# Recognition of a bacterial branching enzyme by an antibody Fv

The target is a bacterial sequence annotated as 1,4-alpha-glucan branching enzyme, possibly a single domain of it. The binder is an antibody Fv with a heavy and a light chain.

Target sequence: MATKTKHTSQTTTDHEEIRKWAEERGAKPACVRGTGAKHDVGMLRLDFPGYTGEDKLEPISWEDWFEKFDERKLALVYQEQTADGEKSNFNKLISRED

Starting binder: VH: DVQLQESGPSLVKPSQTLSLTCSVTGDAIRVGYISWIRKFPGNRLEYMGYVFKTGHTNYNPSLKSRISITRDTSKNQYYLDLNSVTTEDTATYYCANQARGYWGQGTLVTVSA VL: DIVLTQSPATLSVTPGNSVSLSCRASQSIDKMLHWYQQKSHESPRLLIKYTNRRLSGIPSRFRGRGRGTRFRLSINSVETEDFGMYFCQQLEQLPYTFGGGTKLEIK

Predicted structure:
């Protein structure tokens, strides 16, 4: 795989790439509490250390996370580093189909 | 709803390869991955590994040298191959989508000379 | 591997009474624990995901709690249909190991 510029955004649908990127930053797969159903874990999130957002996050397995990720045809936009060379936690889930 | 059904031989000789099929029927689009789990005599459950429709796999390290889990998405079928079996591989084998709670009925495979 | 220890191995109860089943993990698994019921000659039935998320169709008398290394499944007012094996499973890291089970039987 060609090396990409570390301070620009990258887009991926690869499960191993996403898991490794997230785990290197201590992030855990999660969903927003109260947004799920019988067979639906809810709105997907990555739960980083020090999270202080208003949404309450529930931990889920990577398998549940990726099953919904693929079912909803999502992609992860992420950065390896900030412009200053520090690890970036920037990420955004987008639709593969726009 | 979704139905899972295991199929394959019920008797396998030591040193052979155990090969099983999991057929997914019904609303199969909701099933994004299949796990294989086996239950030994004495009620011990062992997680064997999984495969996603995308082809991504993960295996129990204790089985890594002998196991292959594959799929054919056009047939909605998932496969378990376990090489070099011994009598210790005698178990009831299940395919499952644990995320959604779908399990097959299980198939007993006996490994005997 | 993460070891899950279920206790007691067997639990005898009169229908109508309440019980609590224990699952202890050898290291923290946060809330990453599922509970299953398995009756004789049946496949495991997923009751509760992620410690306390009861699946649709599972009676409200089943309740899960815990975090970290200690987890419990409570069954209030046990009914005759509840007898069978109960297993916990951790989903924190592969392999997703199971506990040894608790047999719930009529007293």
């Amino acid at each position: 795989m060609a090396t990409k510029t570390k301070h620009t955004s990258q887009t991926t649908t690869d499960h191993e790439e996403i898991r490794k990127w997230a785990e290197e930053r201590g992030a855990k797969p999660a969903c927003v509490r109260g947004t799920g159903a019988k067979h639906d874990v809810g709105m997907l999130r990555l739960d980083f250390p020090g999270y202080t957002g208003e949404d309450k996050l529930e931990p889920i397995s990577w398998e549940d996370w990726f099953e919904k990720f693929d079912e909803r045809k999502l992609a992860l936009v992420y950065q390896e580093q900030t412009a200053d060379g520090e690890k970036s936690n920037f990420n955004k889930l987008i639709s593969r189909e726009d | 709803d979704v139905q899972l059904q295991e199929s394959g031989p019920s008797l396998v000789k030591p040193s052979q390869t155990l090969s099983l099929t999991c057929s997914v029927t019904g609303d199969a689009i909701r099933v994004g991955y299949i796990s294989w789990i086996r239950k030994f005599p004495g009620n011990r459950l062992e997680y064997m590994g999984y495969v996603f429709k995308t082809g991504h796999t993960n295996y129990n390290p204790s089985l890594k040298s002998r196991i292959s889990i594959t799929r054919d998405t056009s047939k909605n079928q998932y496969y378990l191959d376990l090489n070099s079996v011994t009598t210790e591989d005698t178990a009831t084998y299940y395919c499952a989508n644990q995320a959604r709670g779908y399990w097959g009925q299980g198939t007993l495979v006996t490994v005997s000379a | 591997d993460i070891v899950l220890t279920q206790s007691p191995a067997t639990l005898s109860v009169t229908p109508g009474n309440s019980v609590s089943l224990s699952c202890r993990a050898s290291q923290s698994i946060d809330k990453m624990l599922h509970w299953y019921q398995q009756k004789s000659h049946e496949s495991p039935r997923l009751l509760i995901k992620y410690t306390n998320r009861r699946l649709s169709g599972i009676p409200s008398r089943f309740r899960g709690r815990g975090r970290g290394t200690r987890f419990r499944l409570s069954i209030n007012s046990v009914e005759t249909e509840d007898f069978g094996m109960y297993f916990c499973q951790q989903l924190e890291q592969l392999p997703y190991t199971f506990g040894g089970g608790t047999k719930l039987e009529i007293k």

The site centers on an acidic target helix bearing Glu63, Asp64, Phe66, Glu67, Asp70 and Glu71. It is flanked by the segment from Glu58 to Ser61 and a second helix carrying His15 and Arg19. Residues are numbered sequentially along each chain, not by an antibody convention.

All structures and binding effects here are computed rather than measured. Each variant is built on and compared with the reference, the best design up to that point.

## 1. Heavy N58R

Against the target, heavy N58R makes for a better predicted binder. Asn58, in CDR-H2, has no stable contact, whereas arginine reaches target Arg19 and lies against it. The charges are alike, but flat guanidinium groups can stack, which may offset the repulsion. Heavy His56 also gains a hydrogen bond to target Asp14, while light Tyr50 loses its packing against target Asp64. This variant becomes the reference.

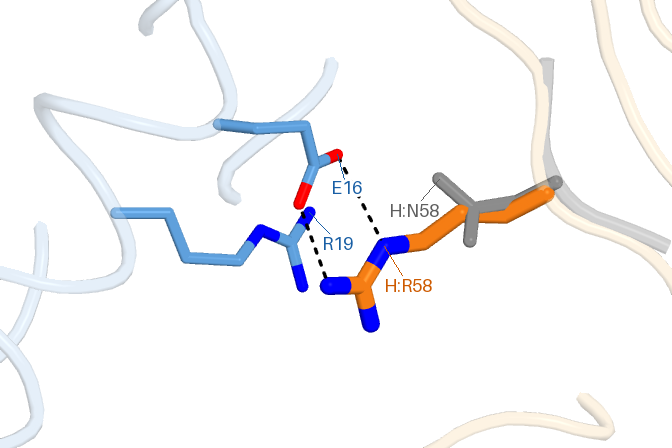
Heavy N58R near target Glu16 and Arg19, with the old side chain gray, the new one orange and target residues blue. Dashes in these pictures mark polar contacts in a single prediction; only those that persist from model to model count as bonds in the text.

## 2. Heavy R58H and light K49N

On this prediction, heavy R58H with light K49N would make binding weaker. Histidine gives up the contact with target Arg19. In the light framework, Lys49 forms a salt bridge to target Asp64, while the shorter, neutral asparagine only grazes target Lys38. The His56 hydrogen bond and heavy Phe52's contact with target Glu67 also go. Either substitution could be responsible, and neither is kept.

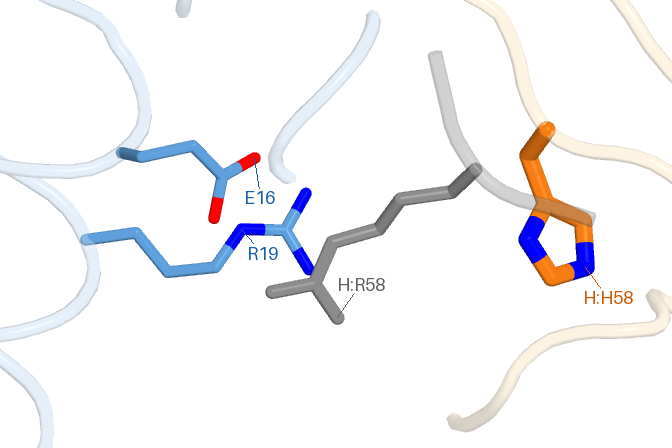
Heavy R58H beside target Glu16 and Arg19.

## 3. Heavy R58S

After heavy R58S, the binder is expected to bind more loosely. Serine makes no lasting contact, and heavy His56 again loses target Asp14. Asparagine, histidine and serine all fall short of target Arg19, suggesting that reach matters here. Arg58 stays.

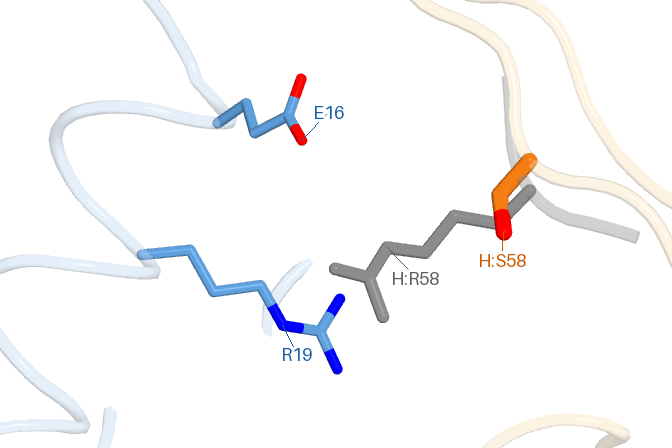
Heavy R58S with target Glu16 and Arg19.

## 4. Light Y50K/R53M

Light Y50K/R53M makes for a much worse predicted binder. In the reference, these CDR-L2 residues both contribute: Tyr50 rests on target Ile60 and hydrogen-bonds to target Ser61 and Asp64, while Arg53 bonds to the backbone of target Ala37. The variant cannot be placed reliably, so its contacts are unknown. Lysine suits an acidic surface in charge, but probably cannot replace both a ring and a well-placed hydroxyl. The pair is dropped.

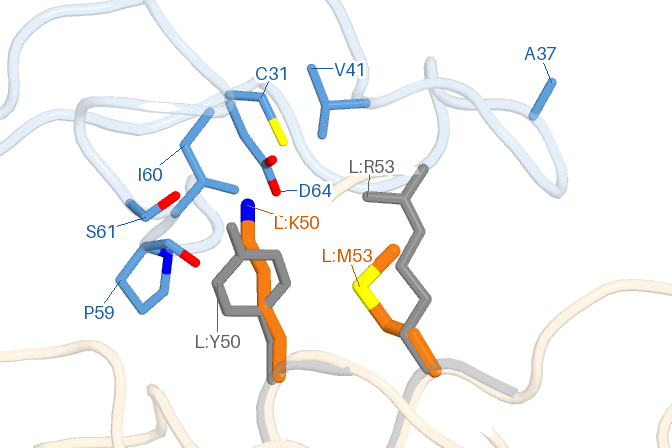
Light Y50K/R53M laid onto the reference pose, near target Ala37, Ile60, Ser61 and Asp64.

## 5. Heavy F52L

The prediction is that heavy F52L would weaken binding. Phe52, in CDR-H2, spans both helices, touching target His15, Glu63, Phe66 and Glu67. Leucine retains only the first two, and heavy His56 and Arg58 lose contacts as well. New contacts from heavy Tyr33 and Ala99 to target Asp64 evidently do not compensate. The broad ring seems to cover this patch better than a smaller aliphatic group, and Phe52 stays.

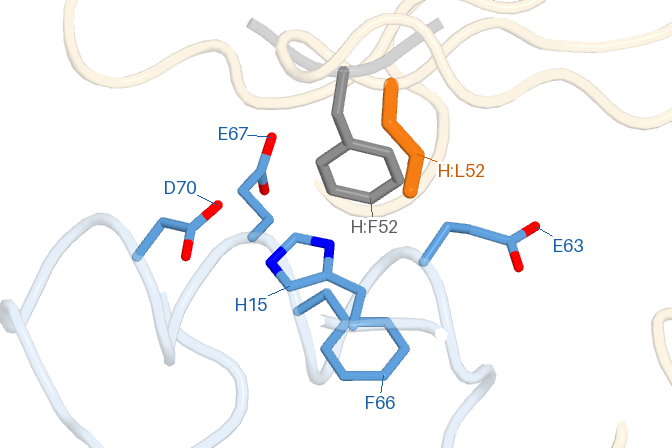
Heavy F52L among target His15, Glu63, Phe66 and Glu67.

## 6. Heavy R30E/Y33F and light M32N/R53H

With heavy R30E/Y33F and light M32N/R53H, the binder is expected to bind far more loosely. No dependable pose emerges. In the reference, heavy Arg30 pairs with target Glu71, so glutamate plausibly turns attraction into repulsion. Heavy Tyr33, which lies against target Glu63 and Glu67, loses its hydroxyl. Light Met32, covering target Pro59 to Ser61, becomes polar, and light Arg53 is shortened, risking its bond to target Ala37. The effects cannot be separated, and all four are discarded.

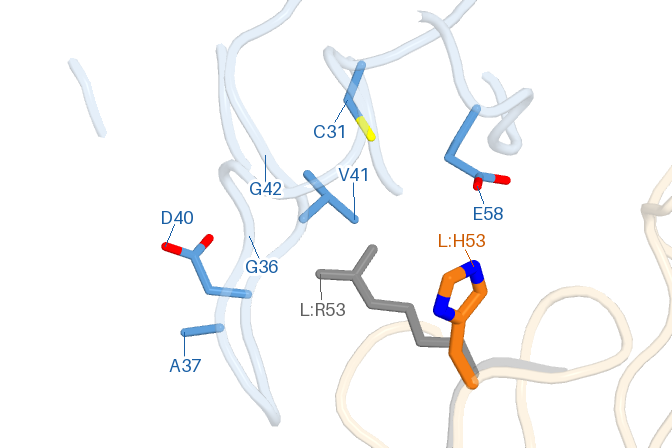
Light R53H laid onto the reference pose, near target Ala37, Val41 and Glu58.

## 7. Heavy N97M

Against the target, heavy N97M gives a worse binder in the model. Asn97, in CDR-H3, donates a hydrogen bond to target Glu67; methionine cannot, and finds no other steady partner. Heavy Gly32 and Tyr33 also lose hold of Glu67, and heavy Tyr50 stops packing against target Glu63. Despite gains such as a salt bridge from heavy Lys53 to target Asp70, the longer side chain appears to unsettle its neighbors. Asn97 is retained.

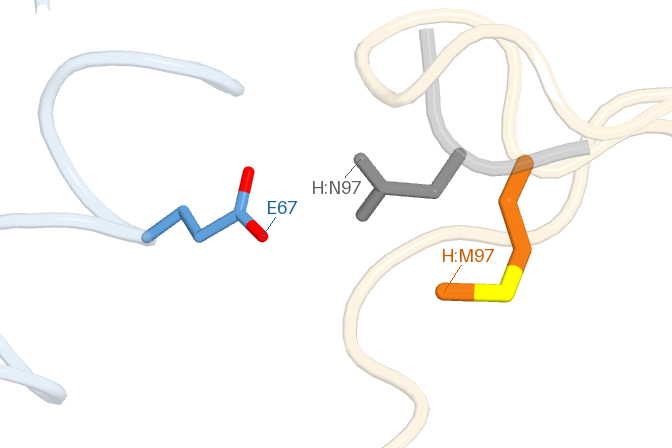
Heavy N97M beside target Glu67.

## 8. Heavy G32L/H56S

On this prediction, heavy G32L/H56S would make binding stronger. Gly32, in CDR-H1, offers only a backbone hydrogen bond to target Glu67. Leucine instead lies along target Glu67, Asp70 and Glu71, whose side chains have nonpolar stems despite their charged tips. Ser56 keeps the contact with target His15 but not the bond to Asp14. Light Tyr50 regains its packing against target Asp64, and heavy Asn97 loses its hydrogen bond, which is therefore dispensable here. The added leucine surface is a plausible cause, though neither substitution is tested alone. This variant becomes the reference.

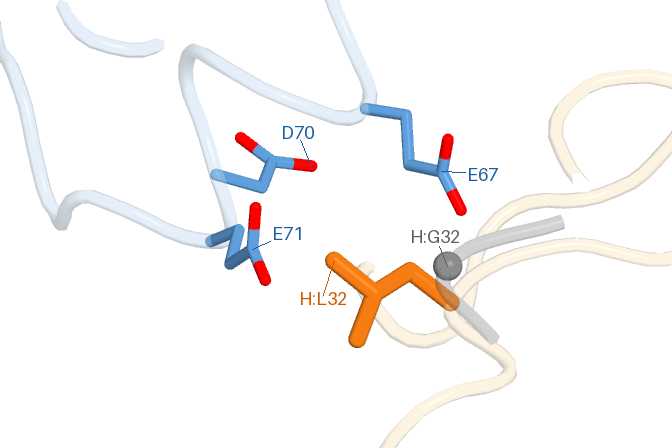
Heavy G32L along target Glu67, Asp70 and Glu71.

## 9. Heavy Y33M/F52R/A99T/R100S

After heavy Y33M/F52R/A99T/R100S, predicted binding is far looser. The variant has no trustworthy pose. It removes two rings that lie against the acidic helix, along with the salt bridges from Arg100 to target Glu67 and Glu71, and enlarges Ala99, which only skims target Asp64 and Glu67. So much changes that no single loss can be blamed. The reference stands.

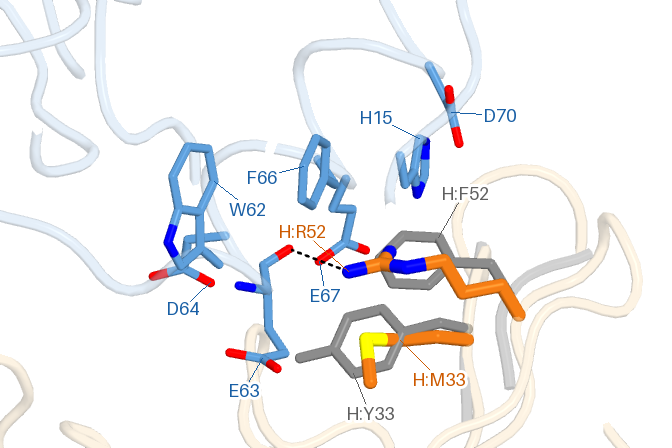
Heavy Y33M/F52R near target His15, Glu63, Phe66 and Glu67.

## 10. Heavy F52Y and light R53S

Heavy F52Y with light R53S makes for a much poorer predicted binder. Its position on the target is uncertain. Tyrosine adds a hydroxyl that may be hard to accommodate near target His15 and Phe66. Light Arg53 now only brushes the target, including Glu58, though its charge could still help at a distance. The contacts do not readily explain so large a drop, and both substitutions are dropped.

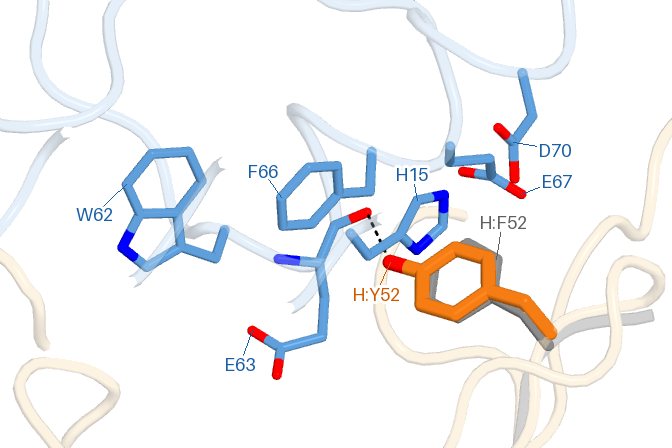
Heavy F52Y near target His15, Glu63, Phe66 and Glu67.

## 11. Heavy F52I and light S56L

By the same modelling, heavy F52I with light S56L would make binding much weaker. The pose shifts, and isoleucine keeps only a glancing contact with target His15. Light Leu56 trades serine's contact with target Lys38 for a faint one with His39. Heavy Tyr33 reaches target Phe66, but heavy Leu32, Tyr50 and Ser56 each lose packing. As with leucine, an aliphatic residue at heavy 52 seems to cover too little, although the light substitution may contribute. Neither is kept.

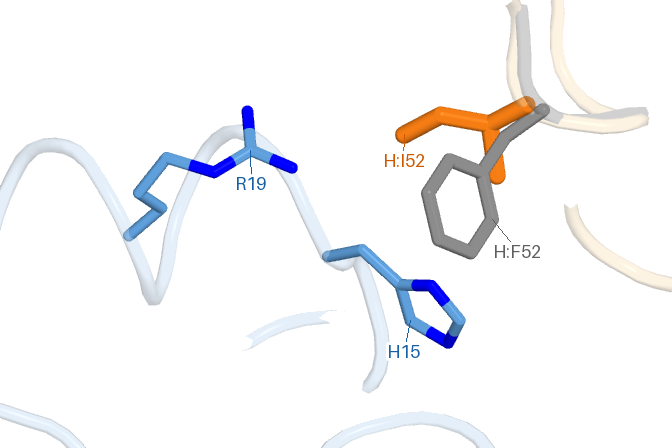
Heavy F52I with target His15 and Arg19, the old binder laid onto the new pose.

## 12. Heavy L32F/A99S

With heavy L32F/A99S, the binder is expected to bind much more loosely. The model finds no convincing placement. A rigid phenyl ring may fit poorly where leucine follows target Glu67, Asp70 and Glu71. Serine adds only a hydroxyl near target Asp64 and Glu67, so crowding at position 32 is the likelier explanation, though unproven. The reference is unchanged.

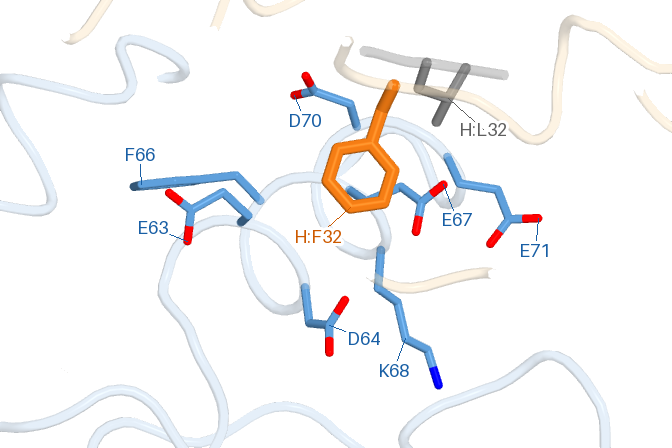
Heavy L32F laid onto the reference pose, beside target Glu67, Asp70 and Glu71.

## 13. Heavy F52L and light Y50K

Against the target, heavy F52L with light Y50K yields a far worse predicted binder. The pose is again unresolved. Each chain loses a ring: one that touches target His15 and Phe66, and one that engages target Ile60, Ser61 and Asp64. F52L alone costs less in an earlier reference, suggesting that losing light Tyr50 adds to the damage. Both rings are retained.

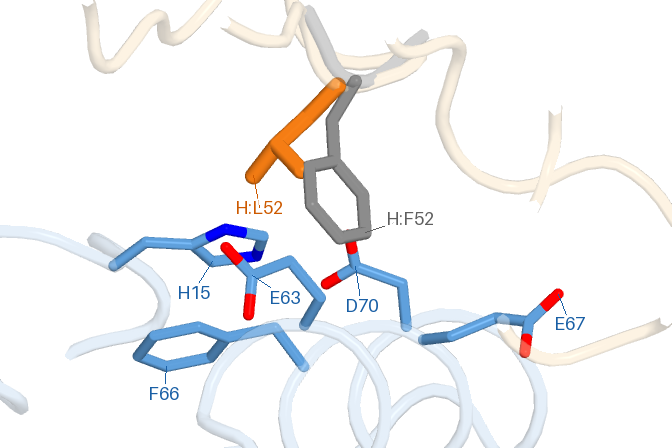
Heavy F52L laid onto the reference pose, near target His15, Glu63, Phe66 and Glu67.

## 14. Heavy L32Y/F52Y and light Y50R/L91I

On this prediction, heavy L32Y/F52Y with light Y50R/L91I would weaken binding greatly. No reliable complex is obtained. Light Leu91, in CDR-L3, has only slight contact with target Ser61, but the other three positions are well engaged. The variant repeats features of earlier losses: a ring at heavy 32, a hydroxyl at heavy 52 and a cation at light 50. Their shares are unknown, and none of the four is carried forward.

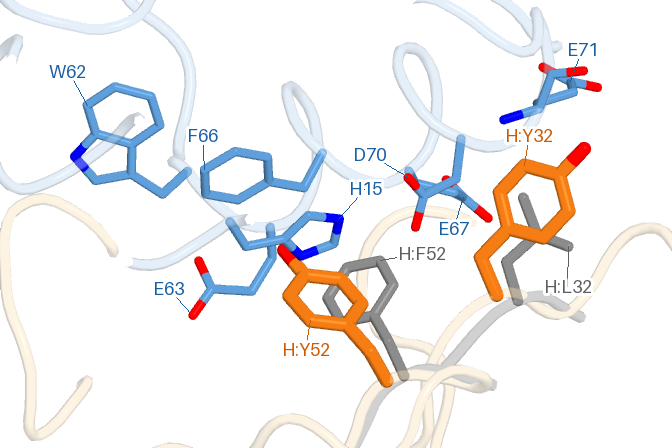
Heavy L32Y/F52Y laid onto the reference pose, near target His15, Phe66, Glu67 and Glu71.

## 15. Heavy L32A/F52W

After heavy L32A/F52W, the modelled binder holds far more loosely. Tryptophan preserves all of phenylalanine's partners, but alanine leaves target Asp70 and Glu71 and scarcely meets Glu67. Heavy Ser56 loses target His15, and light Arg67 approaches the like-charged target Arg33. Heavy Tyr50 gains a hydrogen bond to target Arg19, and heavy Ala99 settles against Glu67. The lost leucine packing may explain the drop, but the bulkier ring could also displace its neighbors. The reference stands.

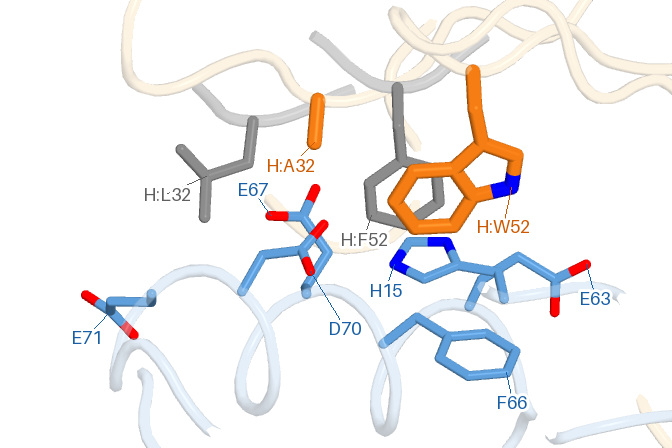
Heavy L32A/F52W with target His15, Phe66, Glu67, Asp70 and Glu71.

## 16. Heavy A99S and light K31I/M32L/E92D

Heavy A99S with light K31I/M32L/E92D makes for a better predicted binder. Ser99 turns a marginal contact into a hydrogen bond with target Glu67, which supports suspecting L32F in variant 12. In CDR-L1, Lys31 only grazes target Glu58, whereas isoleucine rests on target Pro59, as light Asp30 now does too. Light Leu32 keeps target Pro59 and Ile60 but releases Ser61. The shorter Asp92 gives up the salt bridge to target Lys28, and light Ser56 loses target Lys38. The new hydrogen bond and fuller cover of the nonpolar proline plausibly outweigh these losses, though no substitution is isolated. All four are kept.

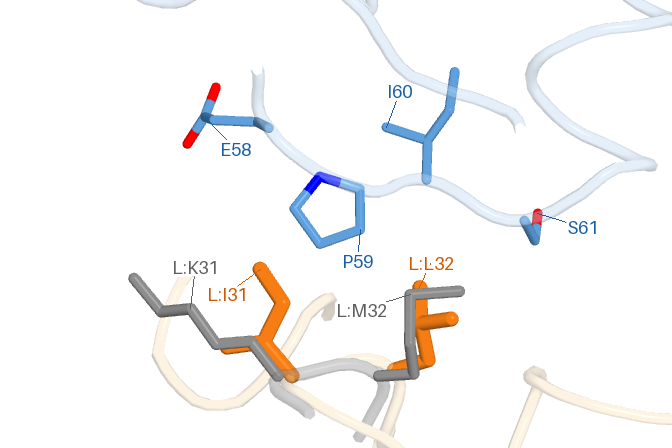
Light K31I/M32L against target Glu58, Pro59, Ile60 and Ser61.

## The resulting design

Variant 16 is the best overall, carrying heavy G32L/H56S/N58R/A99S and light K31I/M32L/E92D. Its interface is modelled with confidence, and it is predicted to bind far better than the starting design.

Final binder: VH: DVQLQESGPSLVKPSQTLSLTCSVTGDAIRVLYISWIRKFPGNRLEYMGYVFKTGSTRYNPSLKSRISITRDTSKNQYYLDLNSVTTEDTATYYCANQSRGYWGQGTLVTVSA VL: DIVLTQSPATLSVTPGNSVSLSCRASQSIDILLHWYQQKSHESPRLLIKYTNRRLSGIPSRFRGRGRGTRFRLSINSVETEDFGMYFCQQLDQLPYTFGGGTKLEIK

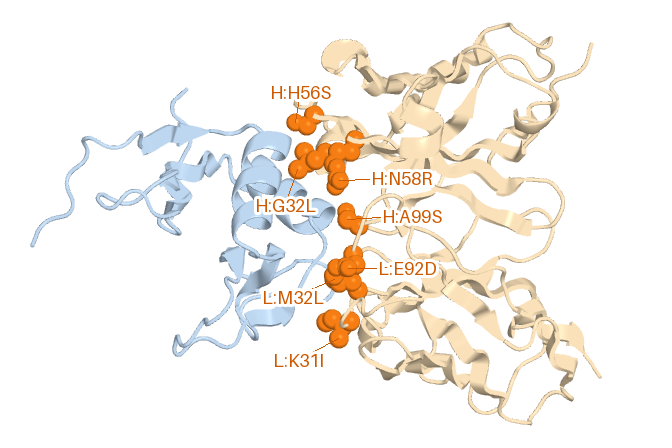
The whole final complex, with the target pale blue, the binder pale orange and side chains that differ from the start as orange spheres.

## What the target wants

Along the acidic helix, the predictions favor packing combined with well-placed donors and positive charge. Heavy Leu32 and Tyr33 supply surface against target Glu67, heavy Ser99 hydrogen-bonds to it, and heavy Arg100 bridges to both Glu67 and Glu71. Light Lys49 pairs with target Asp64, while heavy Tyr50 and light Tyr96 meet target Glu63.

On the flanks, they favor phenylalanine at heavy 52 against target His15 and Phe66, and a long arginine at heavy 58 beside target Arg19. Light 50 is best left as tyrosine, engaging target Ile60, Ser61 and Asp64. Aliphatic residues at light 31 and 32 suit the patch at target Pro59 and Ile60, and light Arg53 ends up paired with target Glu58.

The predictions argue directly against leucine at heavy 52, serine at heavy 58 and methionine at heavy 97. Evidence from combined substitutions also discourages other replacements of heavy Phe52, rings or alanine at heavy 32, and removing basic residues that face target carboxylates. Acidic as the site is, exchanging a fitted aromatic ring for a positive charge is never favored among these variants.